Biochemist: What surface does this minibinder cover on the HNH endonuclease family protein from Campylobacter coli?

Target: MKNTVFVFEDNIIFEINIFEKSNKEDFRYFLDENSNLTKSTKMIIVEAKQNIPSFENFLEVSRNFDSRKTKYILFLYAYVYDDFKQVIDSGSLEVEHILPKQWQNANFNEWDEQSHFEYLENIGNKILLPKKSNIKCIDNFFAKKQIEYSNSNNANLKEVLDLSKRTKNIWTKEDIDNRAQAIYSKMVEFLQG

Starting binder: MKLDDFVEFFIIEQKIPKKLKKKKKKSKDDDEVDELEEKMEESKKRRKELGIIIYKRLLNDAE

Folding the sequences together gives this model.
Amino acid sequence: MKNTVFVFEDNIIFEINIFEKSNKEDFRYFLDENSNLTKSTKMIIVEAKQNIPSFENFLEVSRNFDSRKTKYILFLYAYVYDDFKQVIDSGSLEVEHILPKQWQNANFNEWDEQSHFEYLENIGNKILLPKKSNIKCIDNFFAKKQIEYSNSNNANLKEVLDLSKRTKNIWTKEDIDNRAQAIYSKMVEFLQG
Amino acid sequence: MKLDDFVEFFIIEQKIPKKLKKKKKKSKDDDEVDELEEKMEESKKRRKELGIIIYKRLLNDAE
């Protein structure tokens, strides 16, 4: 009871939280009576800022994520990418493999069976798209995917739009490696920031 | 609290700016508009704080 107090200034936040967390009194754990983060929640944030993984550990952990955790990290990165400027609808988002599962159509002498296996599930090859756009992309090569990435359905996904405007119209091992590094670096800045 | 709980709080929190923006559009009072904008910024700050927690939990594979 001590770290959970309800404050009713507008009712929007607290009524939603109470309704959405039926049977879980601890959903108030992160807010105190003044709608500020609790002391225990602040300590979690402090610990997060102190224990930054190496890039190599990040790659290993993220490669082993199940589908749920993969969606969570990509969803969070979609916000971090443009500093939370837009609200992203969490419904109907799917994991898009930019290097597609059927790699033969994307091949320009870059991929063989071994290298495709090594890169397909790299975090730098995965991005969230609305389900409609993901279905339309399917196994197309990057230049054709760029057309769908420009679709207005993706308007709140800044990185997807940036990919659509990119002049380099192939998606290479270097692109995947660079994006994995960019994700890591941005998340380090986000933790510290 | 588990990873899924913090993600759920994030999703709930992200709905707040949509509701506040709609209320701001209908308002004819400049003081009310300013108050709504402050609440939208507070919601953004809270989403960032939740995001830090979510990322930490993802990396630790904690519950």
């Amino acid at each position: 009871m001590k770290n959970t107090v309800f404050v009713f200034e507008d009712n929007i936040i607290f009524e939603i939280n109470i309704f959405e967390k039926s049977n879980k009194e601890d959903f108030r754990y992160f807010l105190d009576e003044n709608s500020n983060l609790t002391k225990s929640t602040k300590m979690i944030i402090v610990e997060a800022k102190q224990n930054i993984p190496s890039f190599e550990n990040f790659l290993e952990v993220s490669r082993n994520f199940d589908s749920r955790k993969t969606k969570y990290i990509l969803f969070l990165y979609a916000y971090v990418y443009d500093d939370f400027k837009q609200v992203i609808d969490s419904g109907s988002l799917e994991v898009e493999h930019i290097l597609p599962k059927q790699w033969q159509n994307a091949n320009f002498n870059e991929w063989d069976e071994q290298s495709h296996f090594e890169y397909l599930e790299n975090i730098g090859n995965k991005i969230l798209l609305p389900k409609k756009s993901n279905i339309k992309c399917i196994d197309n090569f990057f230049a054709k995917k760029q057309i769908e990435y420009s679709n207005s359905n993706n308007a709140n996904l800044k990185e997807v739009l940036d990919l659509s405007k990119r002049t380099k119209n192939i998606w290479t091992k270097e692109d995947i490696d660079n994006r994995a590094q960019a994700i890591y670096s941005k998340m380090v800045e986000f933790l510290q920031g | 609290m588990k990873l899924d709980d913090f993600v759920e709080f994030f999703i709930i929190e992200q709905k707040i700016p949509k509701k506040l923006k709609k209320k701001k559009k209908k308002s004819k009072d400049d003081d009310e508009v300013d108050e709504l904008e402050e609440k939208m910024e507070e919601s953004k700050k809270r989403r960032k704080e939740l995001g830090i927690i979510i990322y930490k939990r993802l990396l630790n594979d904690a519950e």

Structural biologist: Its two helices cover a largely helical face, rich in aromatic and aliphatic side chains, with scattered charges. Every structure and outcome here comes from computation, with nothing measured at the bench.

Biochemist: Take the starting binder as the reference. On its second helix, R47 touches target F84 and L50 touches target F30; E13 and K39 have no steady partners. Would E13R+K39M+R47E+L50G help or hurt?

Structural biologist: Hurt badly, the prediction says, leaving no reliable placement. Glycine removes a hydrophobic side chain and may loosen the helix, though the charge reversals could also matter.

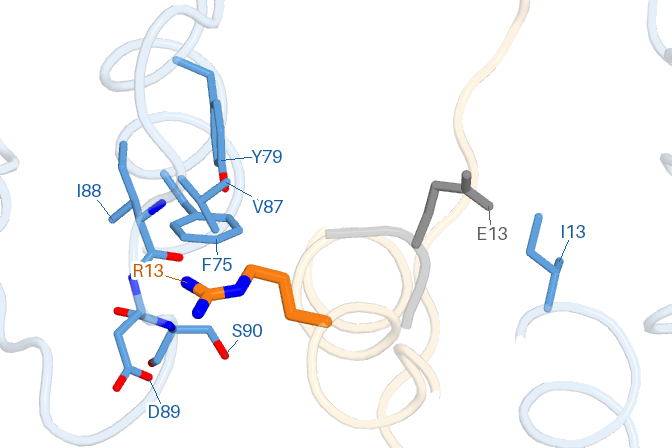
E13R overlaid on the earlier pose near target Y79 and V87, with the old side chain gray, the new orange and target residues blue. Only one of the repeated predictions is pictured each time, with dashes for its possible hydrogen bonds; some don't hold up in repeat predictions, and the text doesn't count them.

Biochemist: Binder F9 meets target F27 and F30, Y55 meets I73 and M187 plus F58, K56 meets A48, and D61 pairs with K69. What does F9L+Y55F+K56N+D61N do to the complex?

Structural biologist: It is predicted to strengthen it, and this variant becomes the reference. L9 and N56 keep their partners, F55 trades target F58 for L76 and L191, and N61 hydrogen-bonds to target K69. Binder E63 gains salt bridges too. Phenylalanine plausibly suits that greasy pocket, but no substitution earns individual credit.

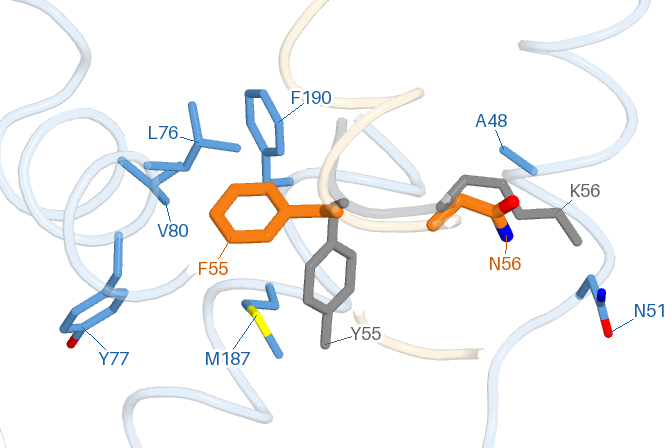
Y55F and K56N near target A48, L76 and M187.

Biochemist: Would I12E+L50A+I52V+N56Y make a better binder? The old residues touch, respectively, target F27; F30; I45, F190 and L191; and A48.

Structural biologist: Probably not; it looks worse. A50 only grazes target F30 and V52 loses L191, while E12 moves to target F14 and Y56 adds E47. Smaller side chains likely leave the hydrophobic surface underfilled.

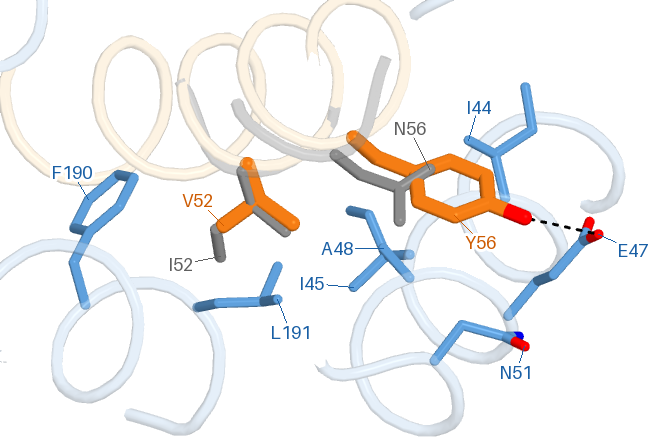
I52V and N56Y near target I45, E47 and F190.

Biochemist: How does F6L+K23N+K39R+L59G compare? Binder F6 rests on target Y29, K23 and K39 reach target E9, and L59 covers target P53 and F58.

Structural biologist: It probably underperforms the reference. The pose shifts, L6 leaves target Y29, N23 and R39 find no steady partners, and G59 makes only glancing contact. Lost packing on both helices may explain it.

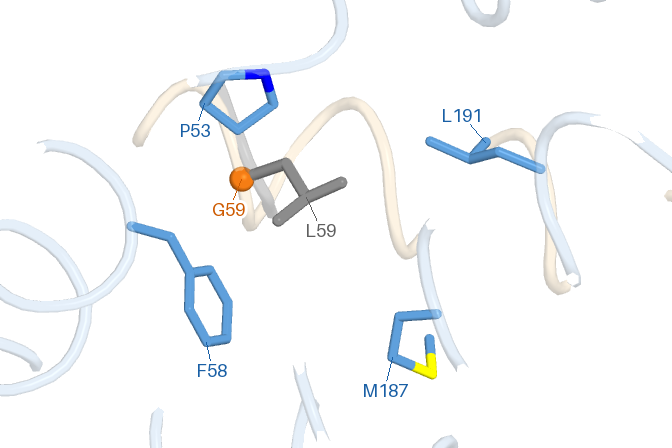
L59G near target P53 and F58.

Biochemist: Binder G51 and I54 brush target L76, while F55 and L59 fill the neighboring hydrophobic patch. Would G51N+I54M+F55I+L59H help or hurt?

Structural biologist: Hurt greatly, by prediction, with no trustworthy pose. Asparagine may crowd the space glycine leaves, and isoleucine cannot copy a flat ring.

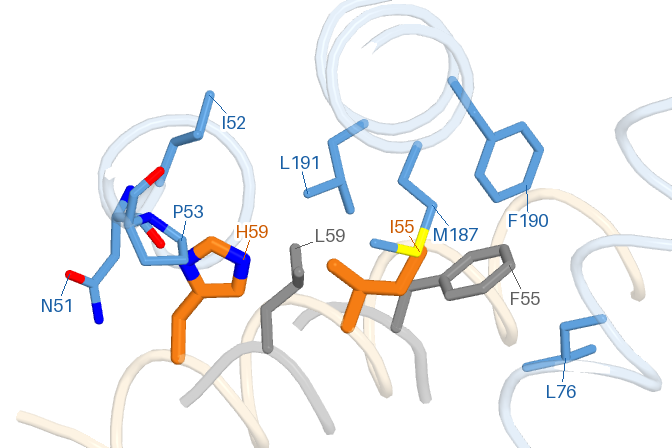
F55I and L59H overlaid on the earlier pose near target P53 and M187.

Biochemist: What does L9F+F10W+K15R+K23R do to the complex? Binder L9 touches target F27 and F30, F10 touches F75, Y79 and F84, and the lysines touch little.

Structural biologist: It weakens it in the model. F9 adds target L31, W10 adds L76 and R23 meets E9, while binder Q14 loses its hydrogen bonds. Bigger rings may displace the first helix, but the contacts don't settle it.

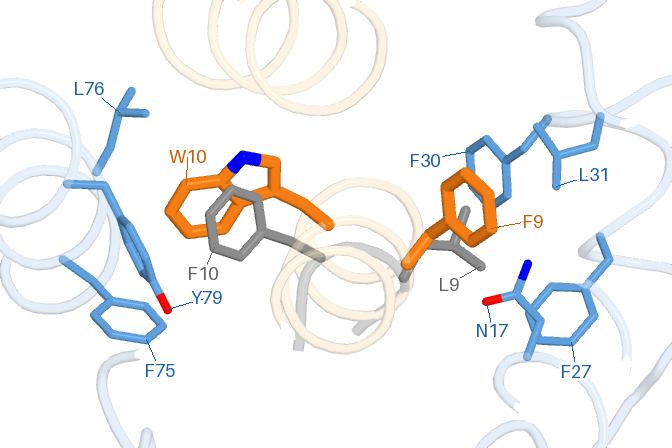
L9F and F10W near target F27, F30 and F75.

Biochemist: Binder L9 and L59 sit on hydrophobic patches, and G51 and I52 face target F190. Would L9A+G51E+I52T+L59F improve things?

Structural biologist: Probably not; it looks far worse, and the binder cannot be placed confidently. Glutamate and threonine presumably bring poorly satisfied polar groups against a nonpolar surface.

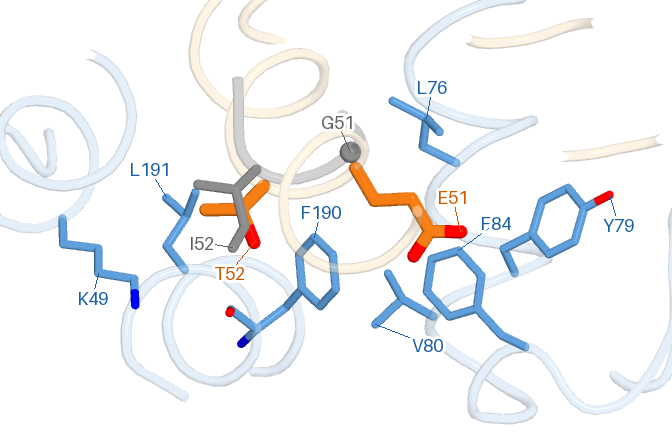
G51E and I52T overlaid on the earlier pose near target L76 and F190.

Biochemist: Evaluate L9Q+I12K+L59M+N61G. Binder L9 and I12 share target F27, L59 covers target P53 and F58, and N61 bonds to target K69.

Structural biologist: It probably matches the reference, which stays. Q9 retains target F30, K12 skims N23, and M59 keeps leucine's partners and adds V61. G61 loses its hydrogen bond, but binder A62's backbone engages target K69, perhaps compensating.

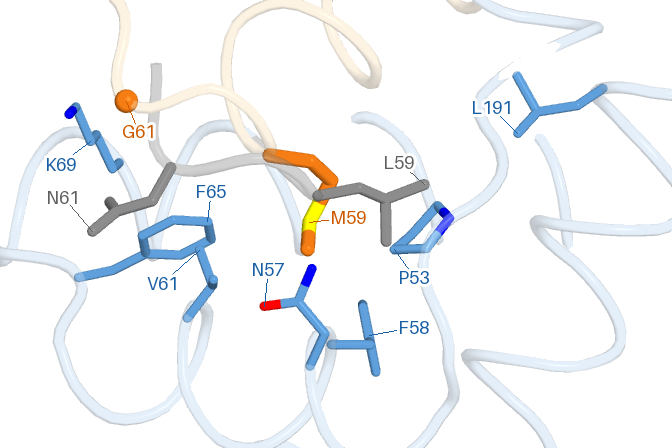
L59M and N61G near target P53, F58 and K69.

Biochemist: Would E8K+L50H+I53D+E63M help or hurt? Binder E8 is free, L50 touches target F30, I53 touches I44 and I45, and E63 pairs with R68 and K69.

Structural biologist: The prediction is that it hurts severely, with no dependable pose. Aspartate against the target's isoleucines is my main suspect, since burying a charge is costly.

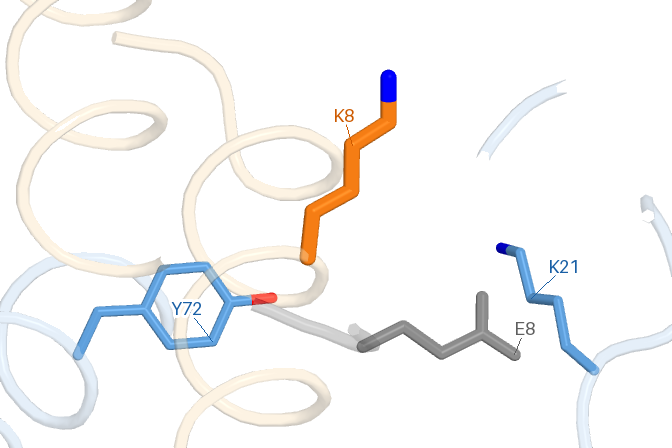
E8K overlaid on the earlier pose near target K21 and Y72.

Biochemist: Binder K48 pairs with target D83 and lies along F84 and F190. M1 touches target D26 and Y29, K23 grazes E9, and N61 bonds to K69. What does M1I+K23L+K48F+N61S do?

Structural biologist: It sharply weakens the modelled complex. The pose shifts: F48 keeps only target F190, I1 moves to F30, L23 meets F8, and S61 disengages. Lysine offers both a greasy stem and a charged tip, and phenylalanine likely replaces only the stem.

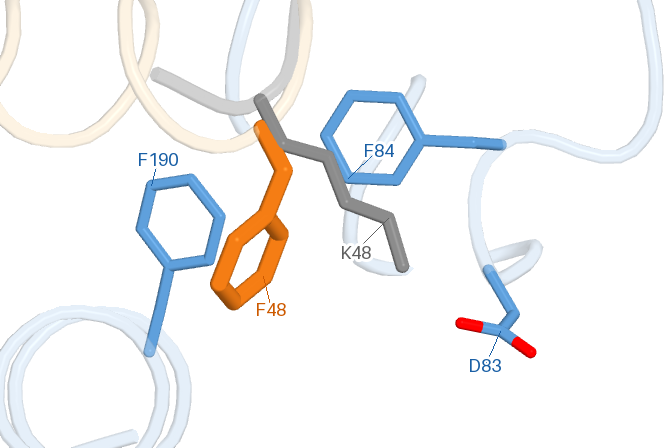
K48F near target D83, F84 and F190.

Biochemist: Would F10A+Q14N+N56Y+L59M be better? Binder F10 sits among target aromatics, Q14 bonds to target Y79 and the I88 backbone, N56 touches target A48, and L59 covers P53 and F58.

Structural biologist: Probably not; it looks worse. The pose shifts and A10 loses contact, while N14 rests on target Y79. Y56 and M59 gain neighbors, apparently too little to offset the missing ring.

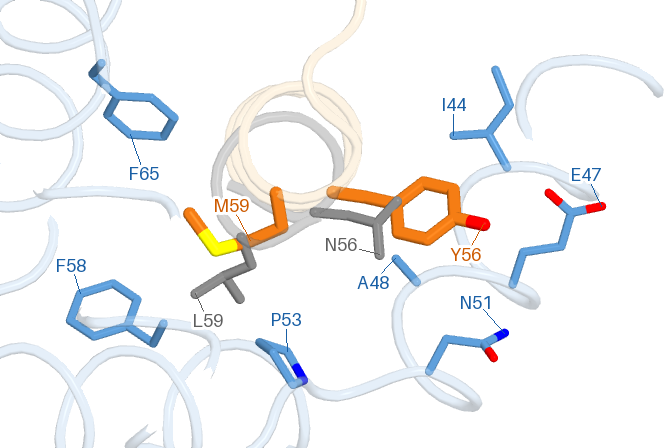
N56Y and L59M near target E47, A48 and F58.

Biochemist: Evaluate E13Q+K48D+F55Y+E63D. Binder E13 is free, K48 pairs with target D83, F55 lies against target I73 and M187, and E63 pairs with R68 and K69.

Structural biologist: It probably falls far below the reference, with no credible placement. Aspartate at binder position 48 would face target D83, likely turning attraction into repulsion.

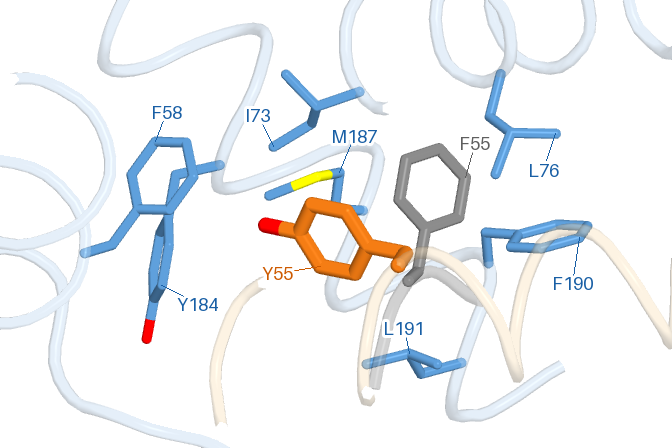
F55Y overlaid on the earlier pose near target I73 and M187.

Biochemist: Would L9Q+I12E+F55Y+E63D help or hurt? Binder L9 and I12 touch target F27, F55 occupies its pocket, and E63 makes its salt bridges.

Structural biologist: Neither, really, as predicted; the reference stays. Q9 keeps target F30, E12 bonds to N3, Y55 holds the pocket and adds F58, and D63 only grazes R68. Tolerating F55Y+E63D here points to K48D, or possibly E13Q, in the previous variant.

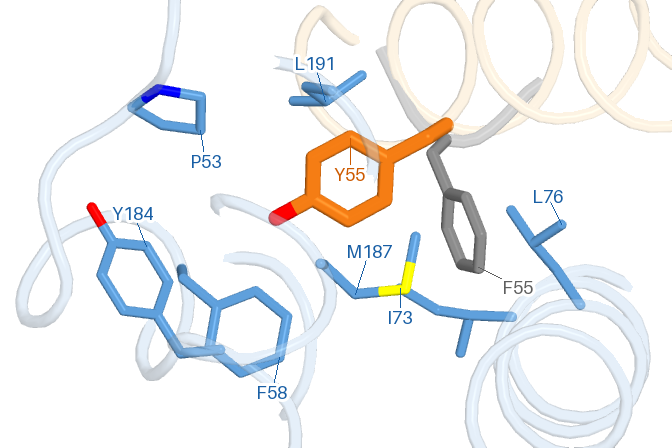
F55Y near target F58, I73 and M187.

Biochemist: Binder L58 nestles among target F65, K69, Y72 and I73. F6 touches target Y29, K48 pairs with D83, and N60 brushes N51. What does F6E+K48Y+L58F+N60H do?

Structural biologist: It weakens the predicted complex drastically, leaving the pose uncertain. Tyrosine cannot make lysine's salt bridge, and phenylalanine may overfill leucine's niche.

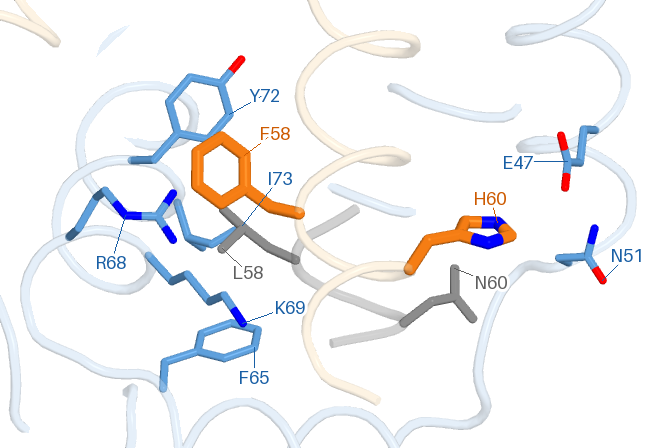
L58F and N60H near target N51, F65 and Y72.

Biochemist: Would V7Y+Q14K+K18V+E63L be better? Binder V7 touches target Y72, Q14 and K18 share target V87, and E63 pairs with target R68 and K69.

Structural biologist: Probably not; it looks much worse. The pose shifts, with Y7 and K14 reaching target F75, V18 keeping V87, and L63 moving to P53. Tyrosine's bulk may push the first helix aside.

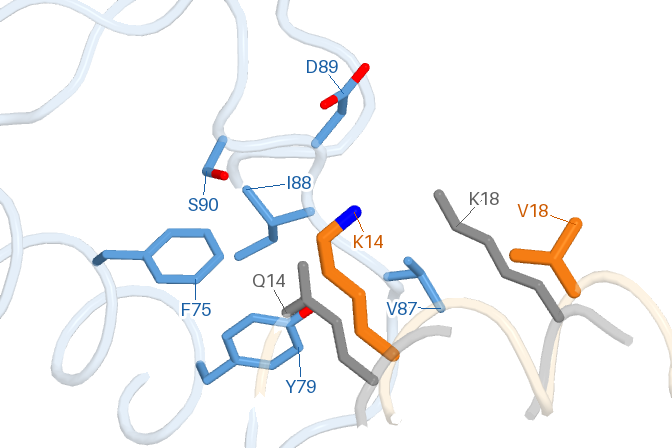
Q14K and K18V near target F75, Y79 and V87.

Biochemist: Evaluate F10L+N56Y+L59K+N61G. The old residues meet, respectively, target F75, Y79 and F84; A48; P53 and F58; and V61 and K69.

Structural biologist: It probably trails the reference by far. The binder docks differently: L10 meets target F8 and F30, Y56 meets I18, F65 and I73, and K59 skims the target's N-terminus. Losing a ring and charging a hydrophobic position could both undermine the original arrangement.

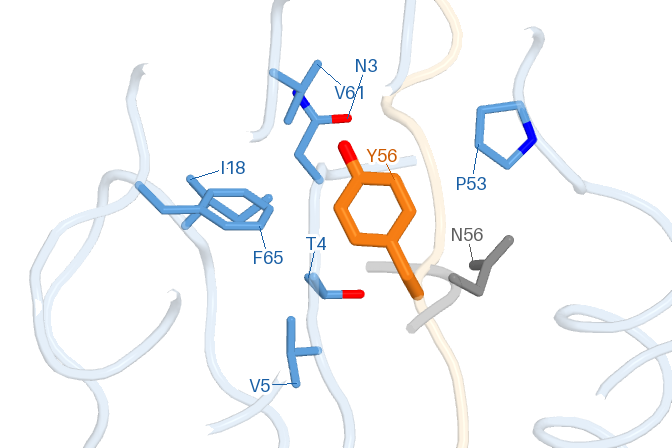
N56Y near target I18 and F65.

Biochemist: Would F6R+E8L+K15M+L58I help or hurt? Binder F6 touches target Y29, L58 fills its niche by target Y72, and E8 and K15 are free.

Structural biologist: Hurt heavily, in the prediction, with no convincing pose. Isoleucine branches closer to the backbone and may fit poorly, though the loss of F6 could matter as much.

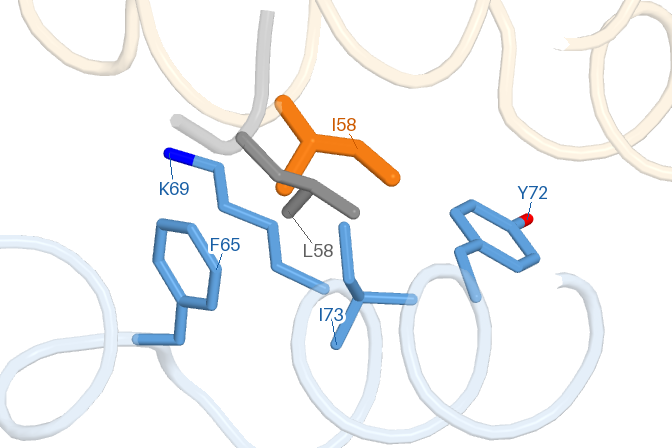
L58I overlaid on the earlier pose near target F65, Y72 and I73.

Biochemist: Binder E13 is free, Q14 bonds to target Y79 and I88, K23 grazes target E9, and E63 pairs with R68 and K69. What does E13M+Q14N+K23R+E63D do?

Structural biologist: It strengthens the computed complex and becomes the reference. M13 reaches target F30, N14 rests on Y79, R23 is free and D63 skims K69. Binder I11 gains target F75, and binder K44 pairs with target D83. Added hydrophobic coverage may outweigh the lost polar bonds, though no substitution is isolated.

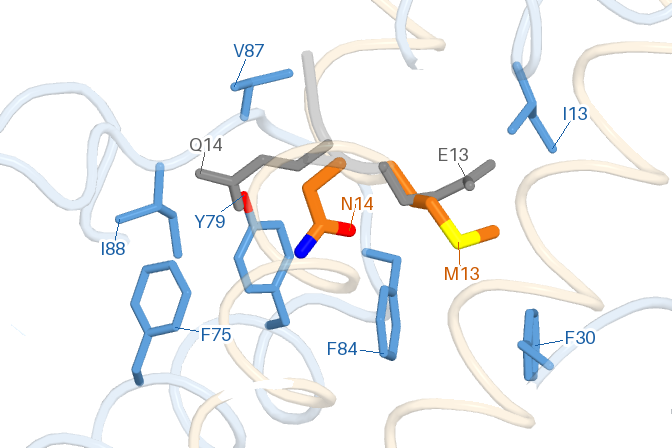
E13M and Q14N near target F30 and Y79.

Biochemist: Which design comes out best overall?

Structural biologist: That one, carrying F9L+E13M+Q14N+K23R+Y55F+K56N+D61N+E63D. It is predicted to bind better than the start, with a confidently modelled interface.

Final binder: MKLDDFVELFIIMNKIPKKLKKRKKKSKDDDEVDELEEKMEESKKRRKELGIIIFNRLLNNAD

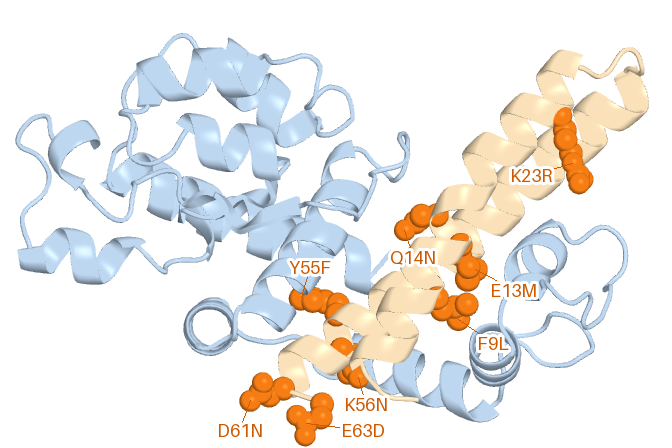
The final complex, with the target pale blue, the binder pale orange and side chains differing from the start as orange spheres.

Biochemist: So what does this target want?

Structural biologist: The predictions favor well-fitted hydrophobic side chains on both helices, although grouped substitutions make each assignment an inference. On the binder's first helix, that means F6 against target Y29, F10 among target F75, Y79 and F84, and perhaps M13 on target F30. On the second, it means L50, I52 and I53 over target F30, I45 and F190, with glycine at 51. Binder position 55 suits phenylalanine or tyrosine, 58 leucine, and 59 leucine or methionine. The charge best worth keeping appears to be binder K48, opposite target D83.

Binder positions 9 and 12 tolerate some polar residues, and the salt bridges from 63 look dispensable. The predictions discourage shrinking or charging the central hydrophobic positions, replacing K48, or adding bulk merely to touch more of the target.